Designing a nanobody against a Cryobacterium DNA mismatch repair protein

The starting design is a 112-residue nanobody set against a DNA mismatch repair protein from Cryobacterium, or possibly one domain of it. These effects are predicted by a model, as are the structures, and none has been tested experimentally.

Target sequence: MTTLIAPIARIRGREFIPVRERLWRVVDPLGAVIGYLECHAGIDGERYSARRIVFAMRTRDLGVFCRIEDAIDCFR

Starting nanobody: EVQLVESGGGLVQAGGSLRLSCVASGITSSLIFMAWYRQPPGNERDWVATILGSLTDYADSVKGRFTVSRDNAKNTLYLQMNSLEPEDTATYYCWDGVNGIWGQGTLVTVSS

The predicted pose of the binder on its target:
């Protein structure tokens, strides 16, 4: 019996762990949390943002993209 | 009222093939972030494959044999399973990573 509430998806050596609807924590192969991926609903369709964890409790916005692949590439 | 309904499961002999379908209803979702999981009898639910945009990835145990794909016109996620083995016997579930929703599952039994 799995006890996981939120499944872990893996893409390009990164794991995407759901934090809440439309928000995922990005984890590297060593288990370190490296950032966040978010899906935003908009008038012209969905947009995807990527944020990288920097020092302490801060994040750095890496961009907002029309294609989810471009947001994911920020974590390469 | 978003719902995921899996179908296409059944009994198949080892070496055979099946294609599972997962139809999303209630919302015209892009199916941008979808995955397949499976739960063997008496075991935990294991990750099988992910499709994220145009990107795909697979568990090592199914790589080369299974292919995940999406048809947005039909709001359907597919899992093509080839060269099936008895160890692939499980209930297969689709998962919508954007909405956090599971399907109810479709049983695949692979006989030796």
């Amino acid at each position: 019996m799995t006890t996981l509430i939120a499944p872990i998806a893996r893409i390009r050596g990164r794991e995407f762990i759901p934090v809440r609807e439309r928000l995922w924590r990005v984890v590297d192969p060593l288990g370190a949390v490296i950032g966040y991926l978010e899906c935003h609903a908009g008038i012209d369709g969905e947009r995807y943002s990527a944020r990288r964890i920097v020092f302490a409790m801060r994040t750095r916005d890496l961009g907002v993209f029309c294609r989810i692949e471009d947001a994911i590439d920020c974590f390469r | 009222e978003v719902q995921l309904v899996e179908s296409g499961g059944g009994l198949v002999q080892a070496g055979g093939s099946l294609r599972l379908s997962c139809v999303a209803s209630g919302i015209t979702s892009s199916l941008i972030f979808m995955a397949w999981y499976r739960q063997p009898p008496g075991n935990e639910r294991d990750w099988v494959a992910t499709i994220l945009g145009s990107l795909t990835d697979y568990a090592d145990s199914v790589k080369g044999r299974f292919t995940v794909s999406r048809d947005n016109a039909k709001n359907t996620l597919y899992l093509q399973m080839n060269s099936l083995e008895p160890e692939d016997t499980a209930t297969y579930y689709c998962w919508d990573g954007v909405n956090g929703i599971w399907g109810q599952g479709t049983l695949v039994t692979v006989s030796s």

Numbering runs sequentially along each chain and follows no antibody scheme. In CDR1, the binder's I32 rests on target I68, and its F33 on A9, F16 and W24. CDR2 spans target I11 and the helix carrying I68, E69 and I72. CDR3 reaches target P7, P18, R22 and W24, while framework residues Y37 and W102 also meet P7. Each variant is compared with the parent sequence, the best design up to that point. Swaps always name binder residues.

What does I32W do to a CDR1 position that rests on target I68? It is predicted to impair binding. The model cannot place the variant reliably, perhaps because tryptophan is too bulky beside the helix. I32 stays.

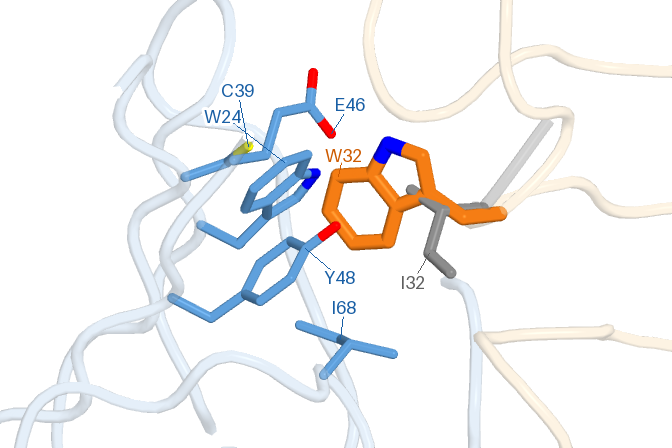
I32W near target W24, Y48 and I68, with the old side chain gray, the new one orange and target residues blue. These views use one predicted model apiece and draw its polar contacts as dashes; the text counts only contacts that most of the models share.

How does I32V/G97F fare, given that I32 touches target I68 and G97, in CDR3, makes a backbone hydrogen bond to target W24? Predicted affinity increases, and this becomes the parent sequence. V32 keeps I68 and adds Y48, while F97 trades the hydrogen bond for contact with P7 and A9. A ring covering these small nonpolar residues plausibly helps, although the two swaps cannot be judged separately.

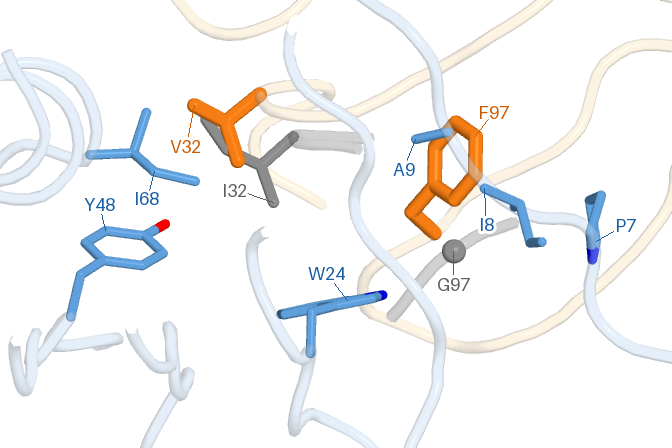
I32V and G97F with target P7, A9, W24, Y48 and I68.

What about L52G/L55I/G100F? In CDR2, L52 lies against target I11, F16, I68 and I72, and L55 against I11 and R12; G100 in CDR3 has no lasting contact. The variant is predicted to improve binding, and all three swaps carry forward. G52 only grazes the target, but I55 extends to E69 and I72, and F100 meets A6, P18, R20 and E21. The binder's T50 also gains a hydrogen bond to the R10 backbone. Removing the leucine side chain at 52 may let the loop settle differently, though any of the swaps could be responsible.

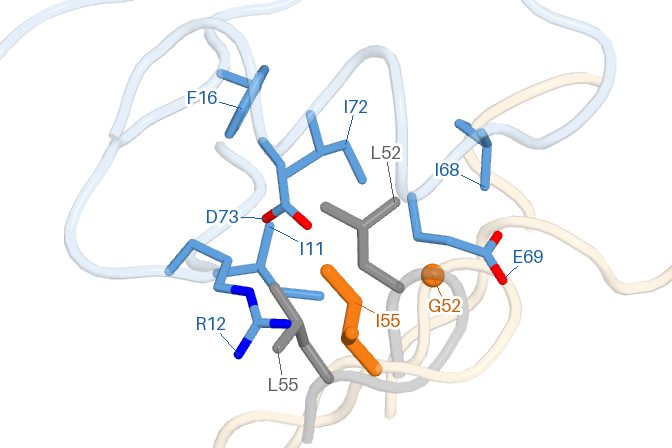
L52G and L55I with target I11, R12, F16, I68, E69 and I72.

Does D57E/F97Y change anything? D57 in CDR2 touches target I11 and hydrogen bonds to the R12 backbone, while F97 covers target P7, I8, A9 and W24. The pair is predicted to be neutral, so the parent stands. E57 repeats the aspartate's contacts and Y97 keeps most of the phenylalanine's, as suits such conservative swaps. Binder Y37 and T50 lose hydrogen bonds to the target backbone at no evident net cost.

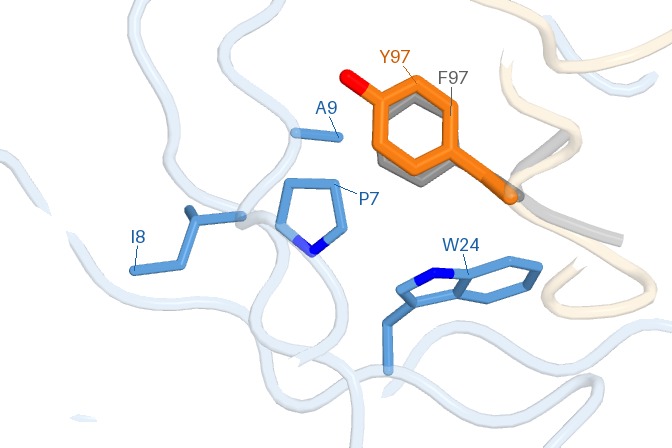
F97Y with target P7, I8, A9 and W24.

What happens with V32R/T50V/I55M? V32 touches target I68, T50 contacts I11 and bonds to the R10 backbone, and I55 meets I11, R12, E69 and I72. The predicted effect is strongly negative, with no dependable binding arrangement, and the variant is dropped. A long, charged residue beside I68, the missing threonine hydroxyl and a more flexible chain at 55 are all possible causes.

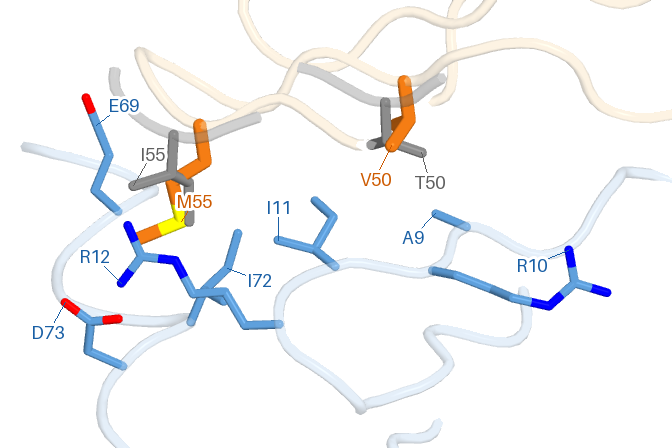
T50V and I55M with target R10, I11, R12, E69 and I72.

And V98L, where the CDR3 valine leans on target R22? This swap is predicted to be beneficial and joins the parent sequence. L98 makes a backbone hydrogen bond to R22 and reaches W24 and C39, while the binder's F97 lets go of W24. One extra carbon seems to carry the side chain onto a nonpolar patch while leaving the backbone well placed.

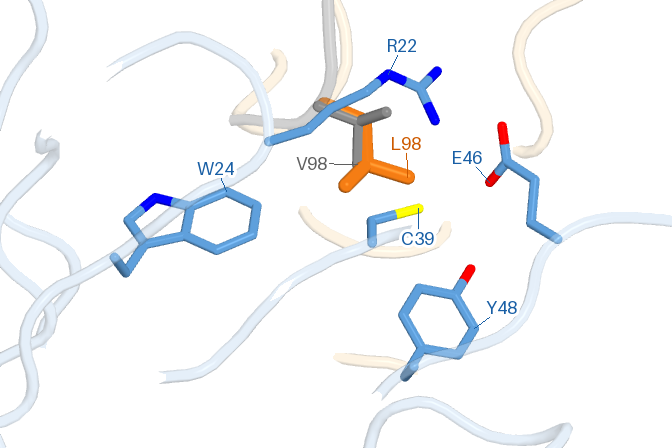
V98L with target R22, W24, C39, E46 and Y48.

How does F97G/F100N compare, when F97 covers target P7 and A9, and F100 covers A6, P18, R20 and E21? It underperforms in silico and is set aside. G97 regains its backbone bond to W24, but N100 touches only P18, and the binder's D57 and L98 lose their hydrogen bonds to the target. Removing both rings probably gives up more buried surface than the restored bond repays.

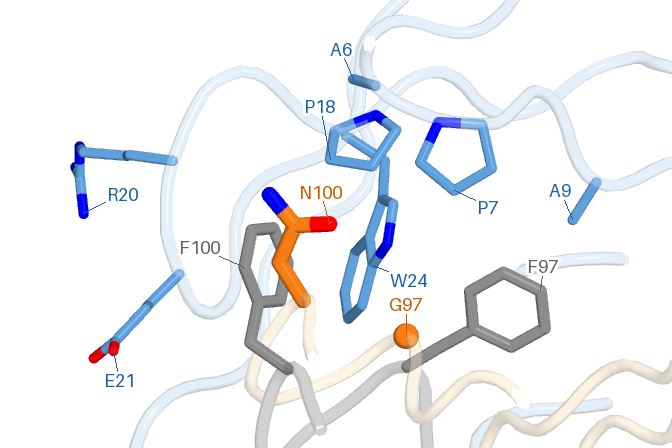
F97G and F100N with target A6, P7, A9, P18, R20, E21 and W24.

What follows from G52S/I55S/F100K? G52 skims target I11, I68 and E69, I55 bridges from I11 and R12 to the helix, and F100 lies by A6, P18, R20 and E21. Predicted affinity decreases sharply, leaving the parent in place. Both serines contact only I11, K100 hardly engages, and binder L98 loses its bond to R22. Serine at 55 is probably too short and polar to cover I72, though the other swaps may contribute.

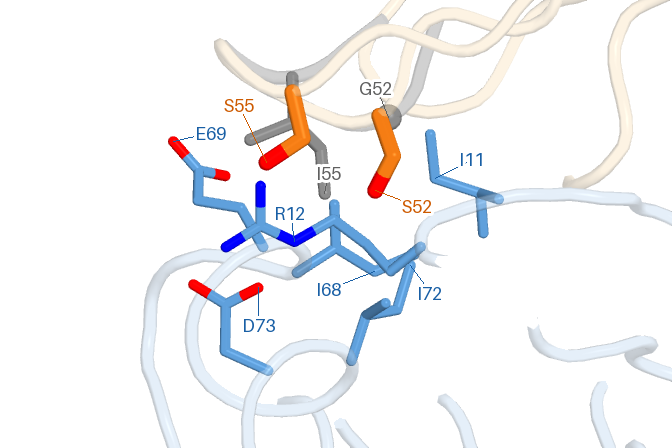
G52S and I55S with target I11, R12, I68, E69 and I72.

Where does T56W/F97R/F100N lead? T56 in CDR2 makes no consistent contact, F97 sits on target P7 and A9, and F100 on the patch around target P18. The variant is predicted to be highly deleterious and is discarded. No trustworthy complex emerges, so contacts offer no explanation, but arginine is chemically a poor match for proline and alanine.

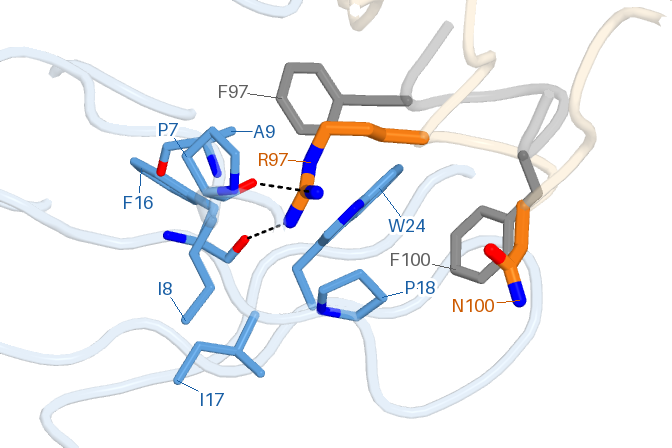
F97R and F100N with target P7, A9, F16, P18 and W24.

What is the effect of S30Y/L98N/F100D? S30 in CDR1 brushes target E46, L98 holds R22, W24 and C39, and F100 spans A6, P18, R20 and E21. Predicted affinity is essentially unchanged, and the parent is kept. Y30 finds no stable partner and D100 only skims E21, but N98 keeps the backbone bond to R22 and adds a hydrogen bond to Y48. That polar contact may offset the lost packing. Evidently a ring at 100 is dispensable in this combination.

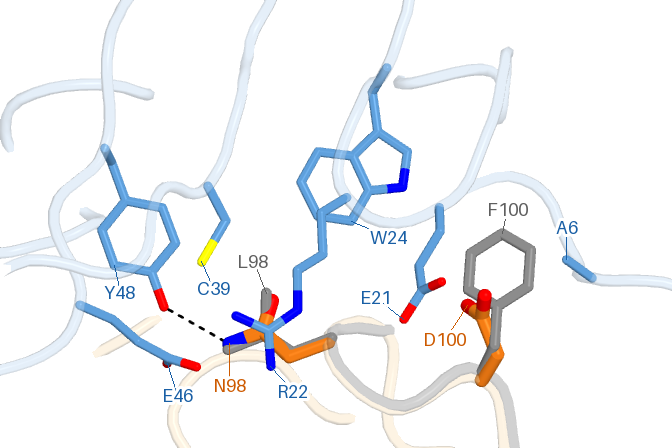
L98N and F100D with target A6, E21, R22, W24, C39 and Y48.

How does the model respond to F33T/F100Y? F33 in CDR1 contacts target A9, W24 and I68, and F100 the patch around target P18. The pair is predicted to impair binding severely and is not kept. Its position on the target becomes uncertain. The shrinkage at 33 is the likelier cause, since threonine offers little nonpolar surface and the swap at 100 only adds a hydroxyl.

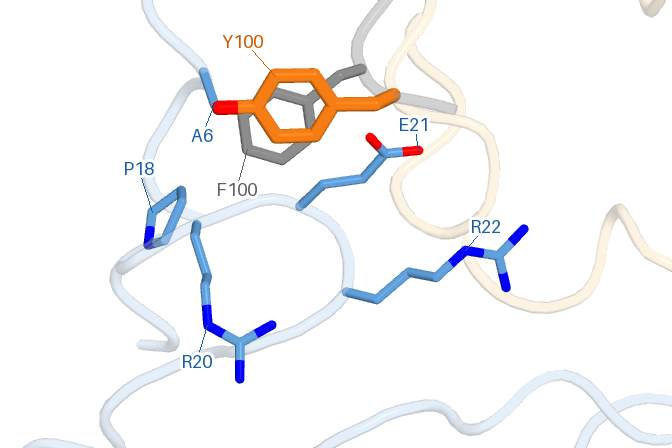
F100Y with target A6, P18, R20, E21 and R22.

What does F33M alone do at that meeting point of target A9, W24 and I68? Predicted affinity decreases steeply, so F33 remains. M33 touches I68 and I72 but leaves A9 and W24, and binder L98 loses its bond to R22. Being nonpolar is apparently not enough here: the site seems to need the flat shape of the phenyl ring.

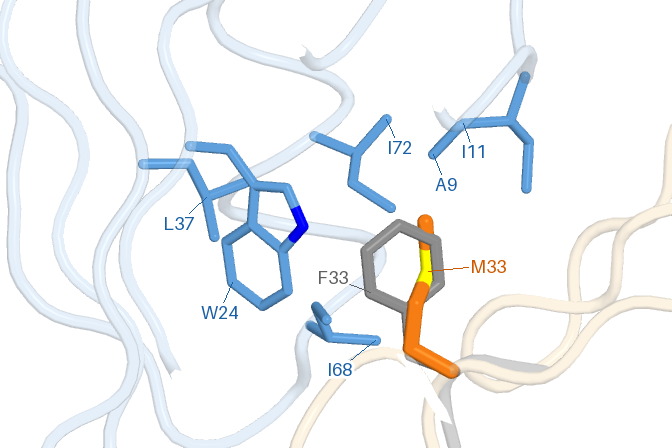
F33M with target A9, W24, L37, I68 and I72.

Does S30L matter, at a serine that just brushes target E46? It is predicted to be neutral, and the parent is unchanged. L30 forms no persistent contact, suggesting that this position lies at the rim, where extra nonpolar surface has little to cover.

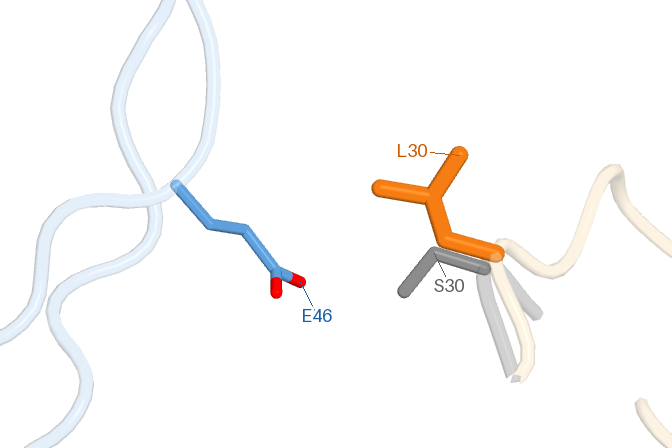
S30L beside target E46.

What comes of L98Y, where leucine touches target W24 and C39 and bonds to R22 through its backbone? The variant underperforms in silico by a wide margin, and L98 stays. Y98 keeps W24 and C39, adds E46 and Y48, and hydrogen bonds to Y48, yet the backbone bond to R22 disappears. Accommodating the ring may displace the loop, a cost that the added contacts do not repay.

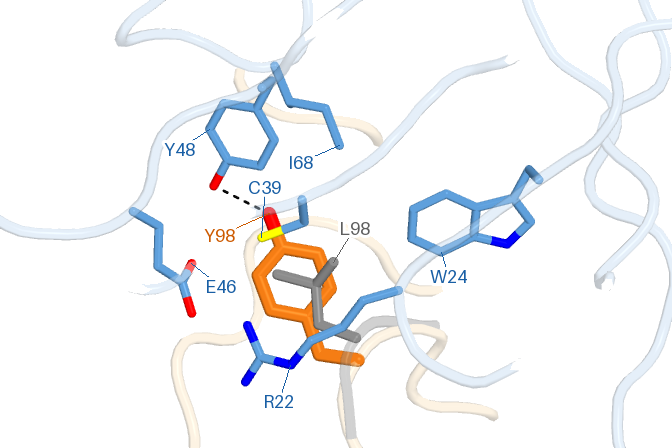
L98Y with target R22, W24, C39, E46 and Y48.

How about S30R/F33Y/G52S? S30 is near target E46, F33 lies on A9, W24 and I68, and G52 lightly meets I11, I68 and E69. The predicted effect is heavily negative, and the swaps are dropped. The model settles on no clear placement. New hydroxyls at 33 and 52 may crowd a largely nonpolar site, but neither is tested alone.

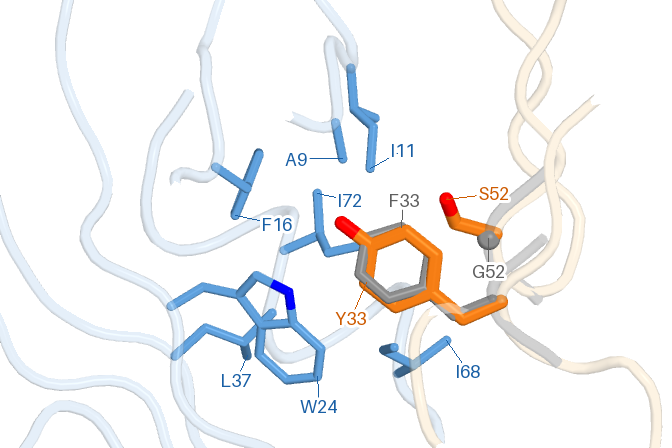
F33Y and G52S with target A9, I11, W24, I68 and I72.

What does G53N/S54A/F97K bring? In CDR2, G53 grazes target I68 and E69, and S54 hydrogen bonds to E69 through both backbone and side chain; F97 covers target P7 and A9. The variant is predicted to be strongly deleterious, so the parent holds. With no credible complex to inspect, the cause is unclear. Alanine lacks the hydroxyl that engages E69, asparagine may strain the turn, and lysine puts charge on a nonpolar patch.

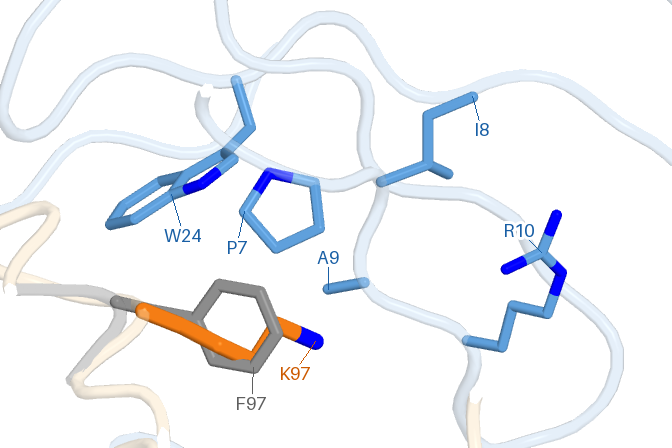
F97K, overlaid on the parent's pose, with target P7, I8, A9, R10 and W24.

How does L98W sit in place of the leucine that meets target R22, W24 and C39? It is predicted to impair binding greatly and is not adopted. W98 rests against R22 and C39 but loses both W24 and the backbone bond. Like tyrosine, it appears too large for this spot.

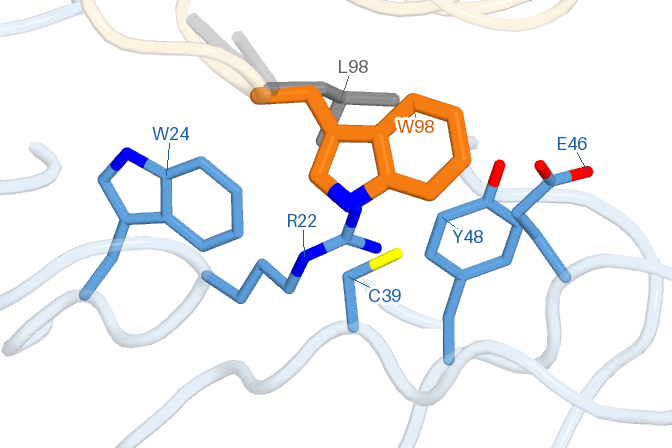
L98W with target R22, W24, C39, E46 and Y48.

What results from S30P/L98P, with S30 skimming target E46 and L98 engaging R22, W24 and C39? Predicted affinity decreases markedly, and the parent is retained. P30 contacts R22 and E46, whereas P98 only brushes P18, E21 and R22. Proline has no backbone NH to donate and restricts loop shape, which could explain the lost hold at 98, although P30 may share the blame.

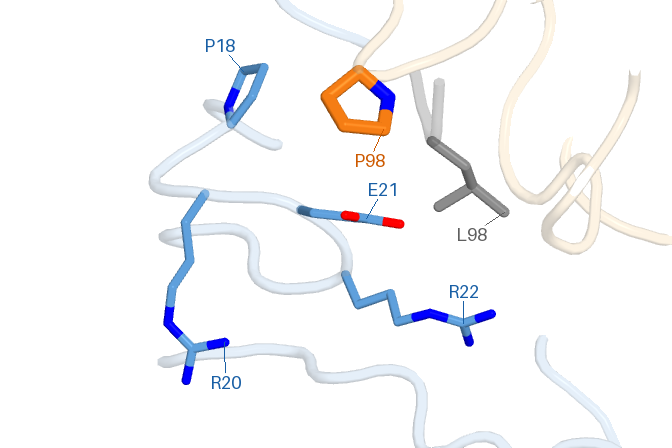
L98P with target P18, R20, E21 and R22, the parent binder overlaid on the variant's pose.

And F33W/F97Y/L98Y? F33 contacts target A9, W24 and I68, F97 covers P7 and A9, and L98 meets R22, W24 and C39. The variant substantially underperforms in silico and is set aside. W33 adds F16 and I72, Y97 adds I8, and Y98 hydrogen bonds to R22 and E46, but without leucine's backbone bond or its contact with W24. Since L98Y alone is predicted to be very costly, it may account for the result, leaving W33 unresolved.

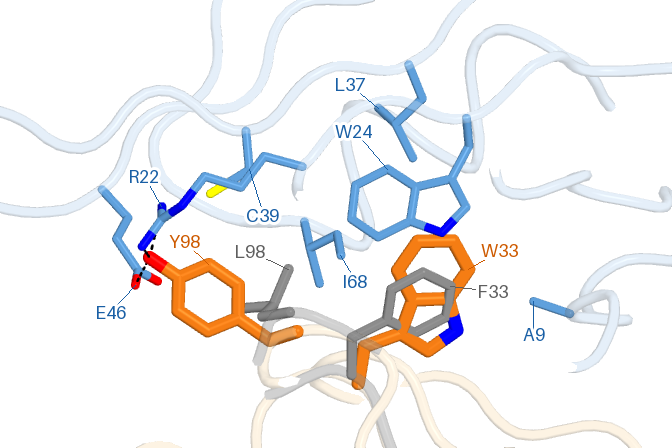
F33W and L98Y with target A9, R22, W24, C39, E46 and I68.

Which design comes out best overall? It is the one carrying I32V/L52G/L55I/G97F/V98L/G100F, which far outperforms the start in silico and has a confidently modelled interface.

Final nanobody: EVQLVESGGGLVQAGGSLRLSCVASGITSSLVFMAWYRQPPGNERDWVATIGGSITDYADSVKGRFTVSRDNAKNTLYLQMNSLEPEDTATYYCWDFLNFIWGQGTLVTVSS

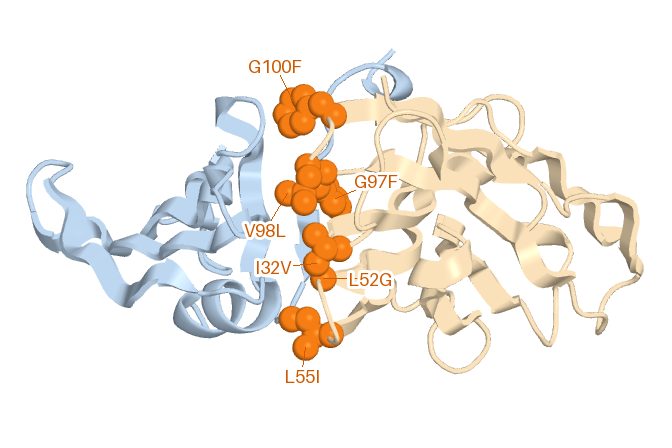
The final complex, with the target pale blue, the binder pale orange and side chains that differ from the start as orange spheres.

What does this target want from a binder? The predictions favor closely fitted nonpolar side chains, supported by backbone hydrogen bonds. The clearest preferences are phenylalanine at binder position 33, against target A9, W24 and I68, and leucine at 98, covering W24 and C39 while its backbone bonds to R22. Evidence from combined swaps favors valine at 32, glycine at 52, isoleucine at 55 between target I11 and I72, and an aromatic ring at 97 over target P7 and A9. The best design also keeps polar contacts from binder Y37, T50, S54 and D57 to target I8, R10, E69 and R12, respectively. Phenylalanine serves at 100, though that position seems less strict, and 30 offers little to gain.

The predictions argue against tryptophan at 32, methionine at 33 and large aromatics at 98. Less directly, they disfavor positive charge at 32 or 97, serine at 52 or 55, and proline at 98. On this surface, extra contacts seem to help only when the loops can keep their fit.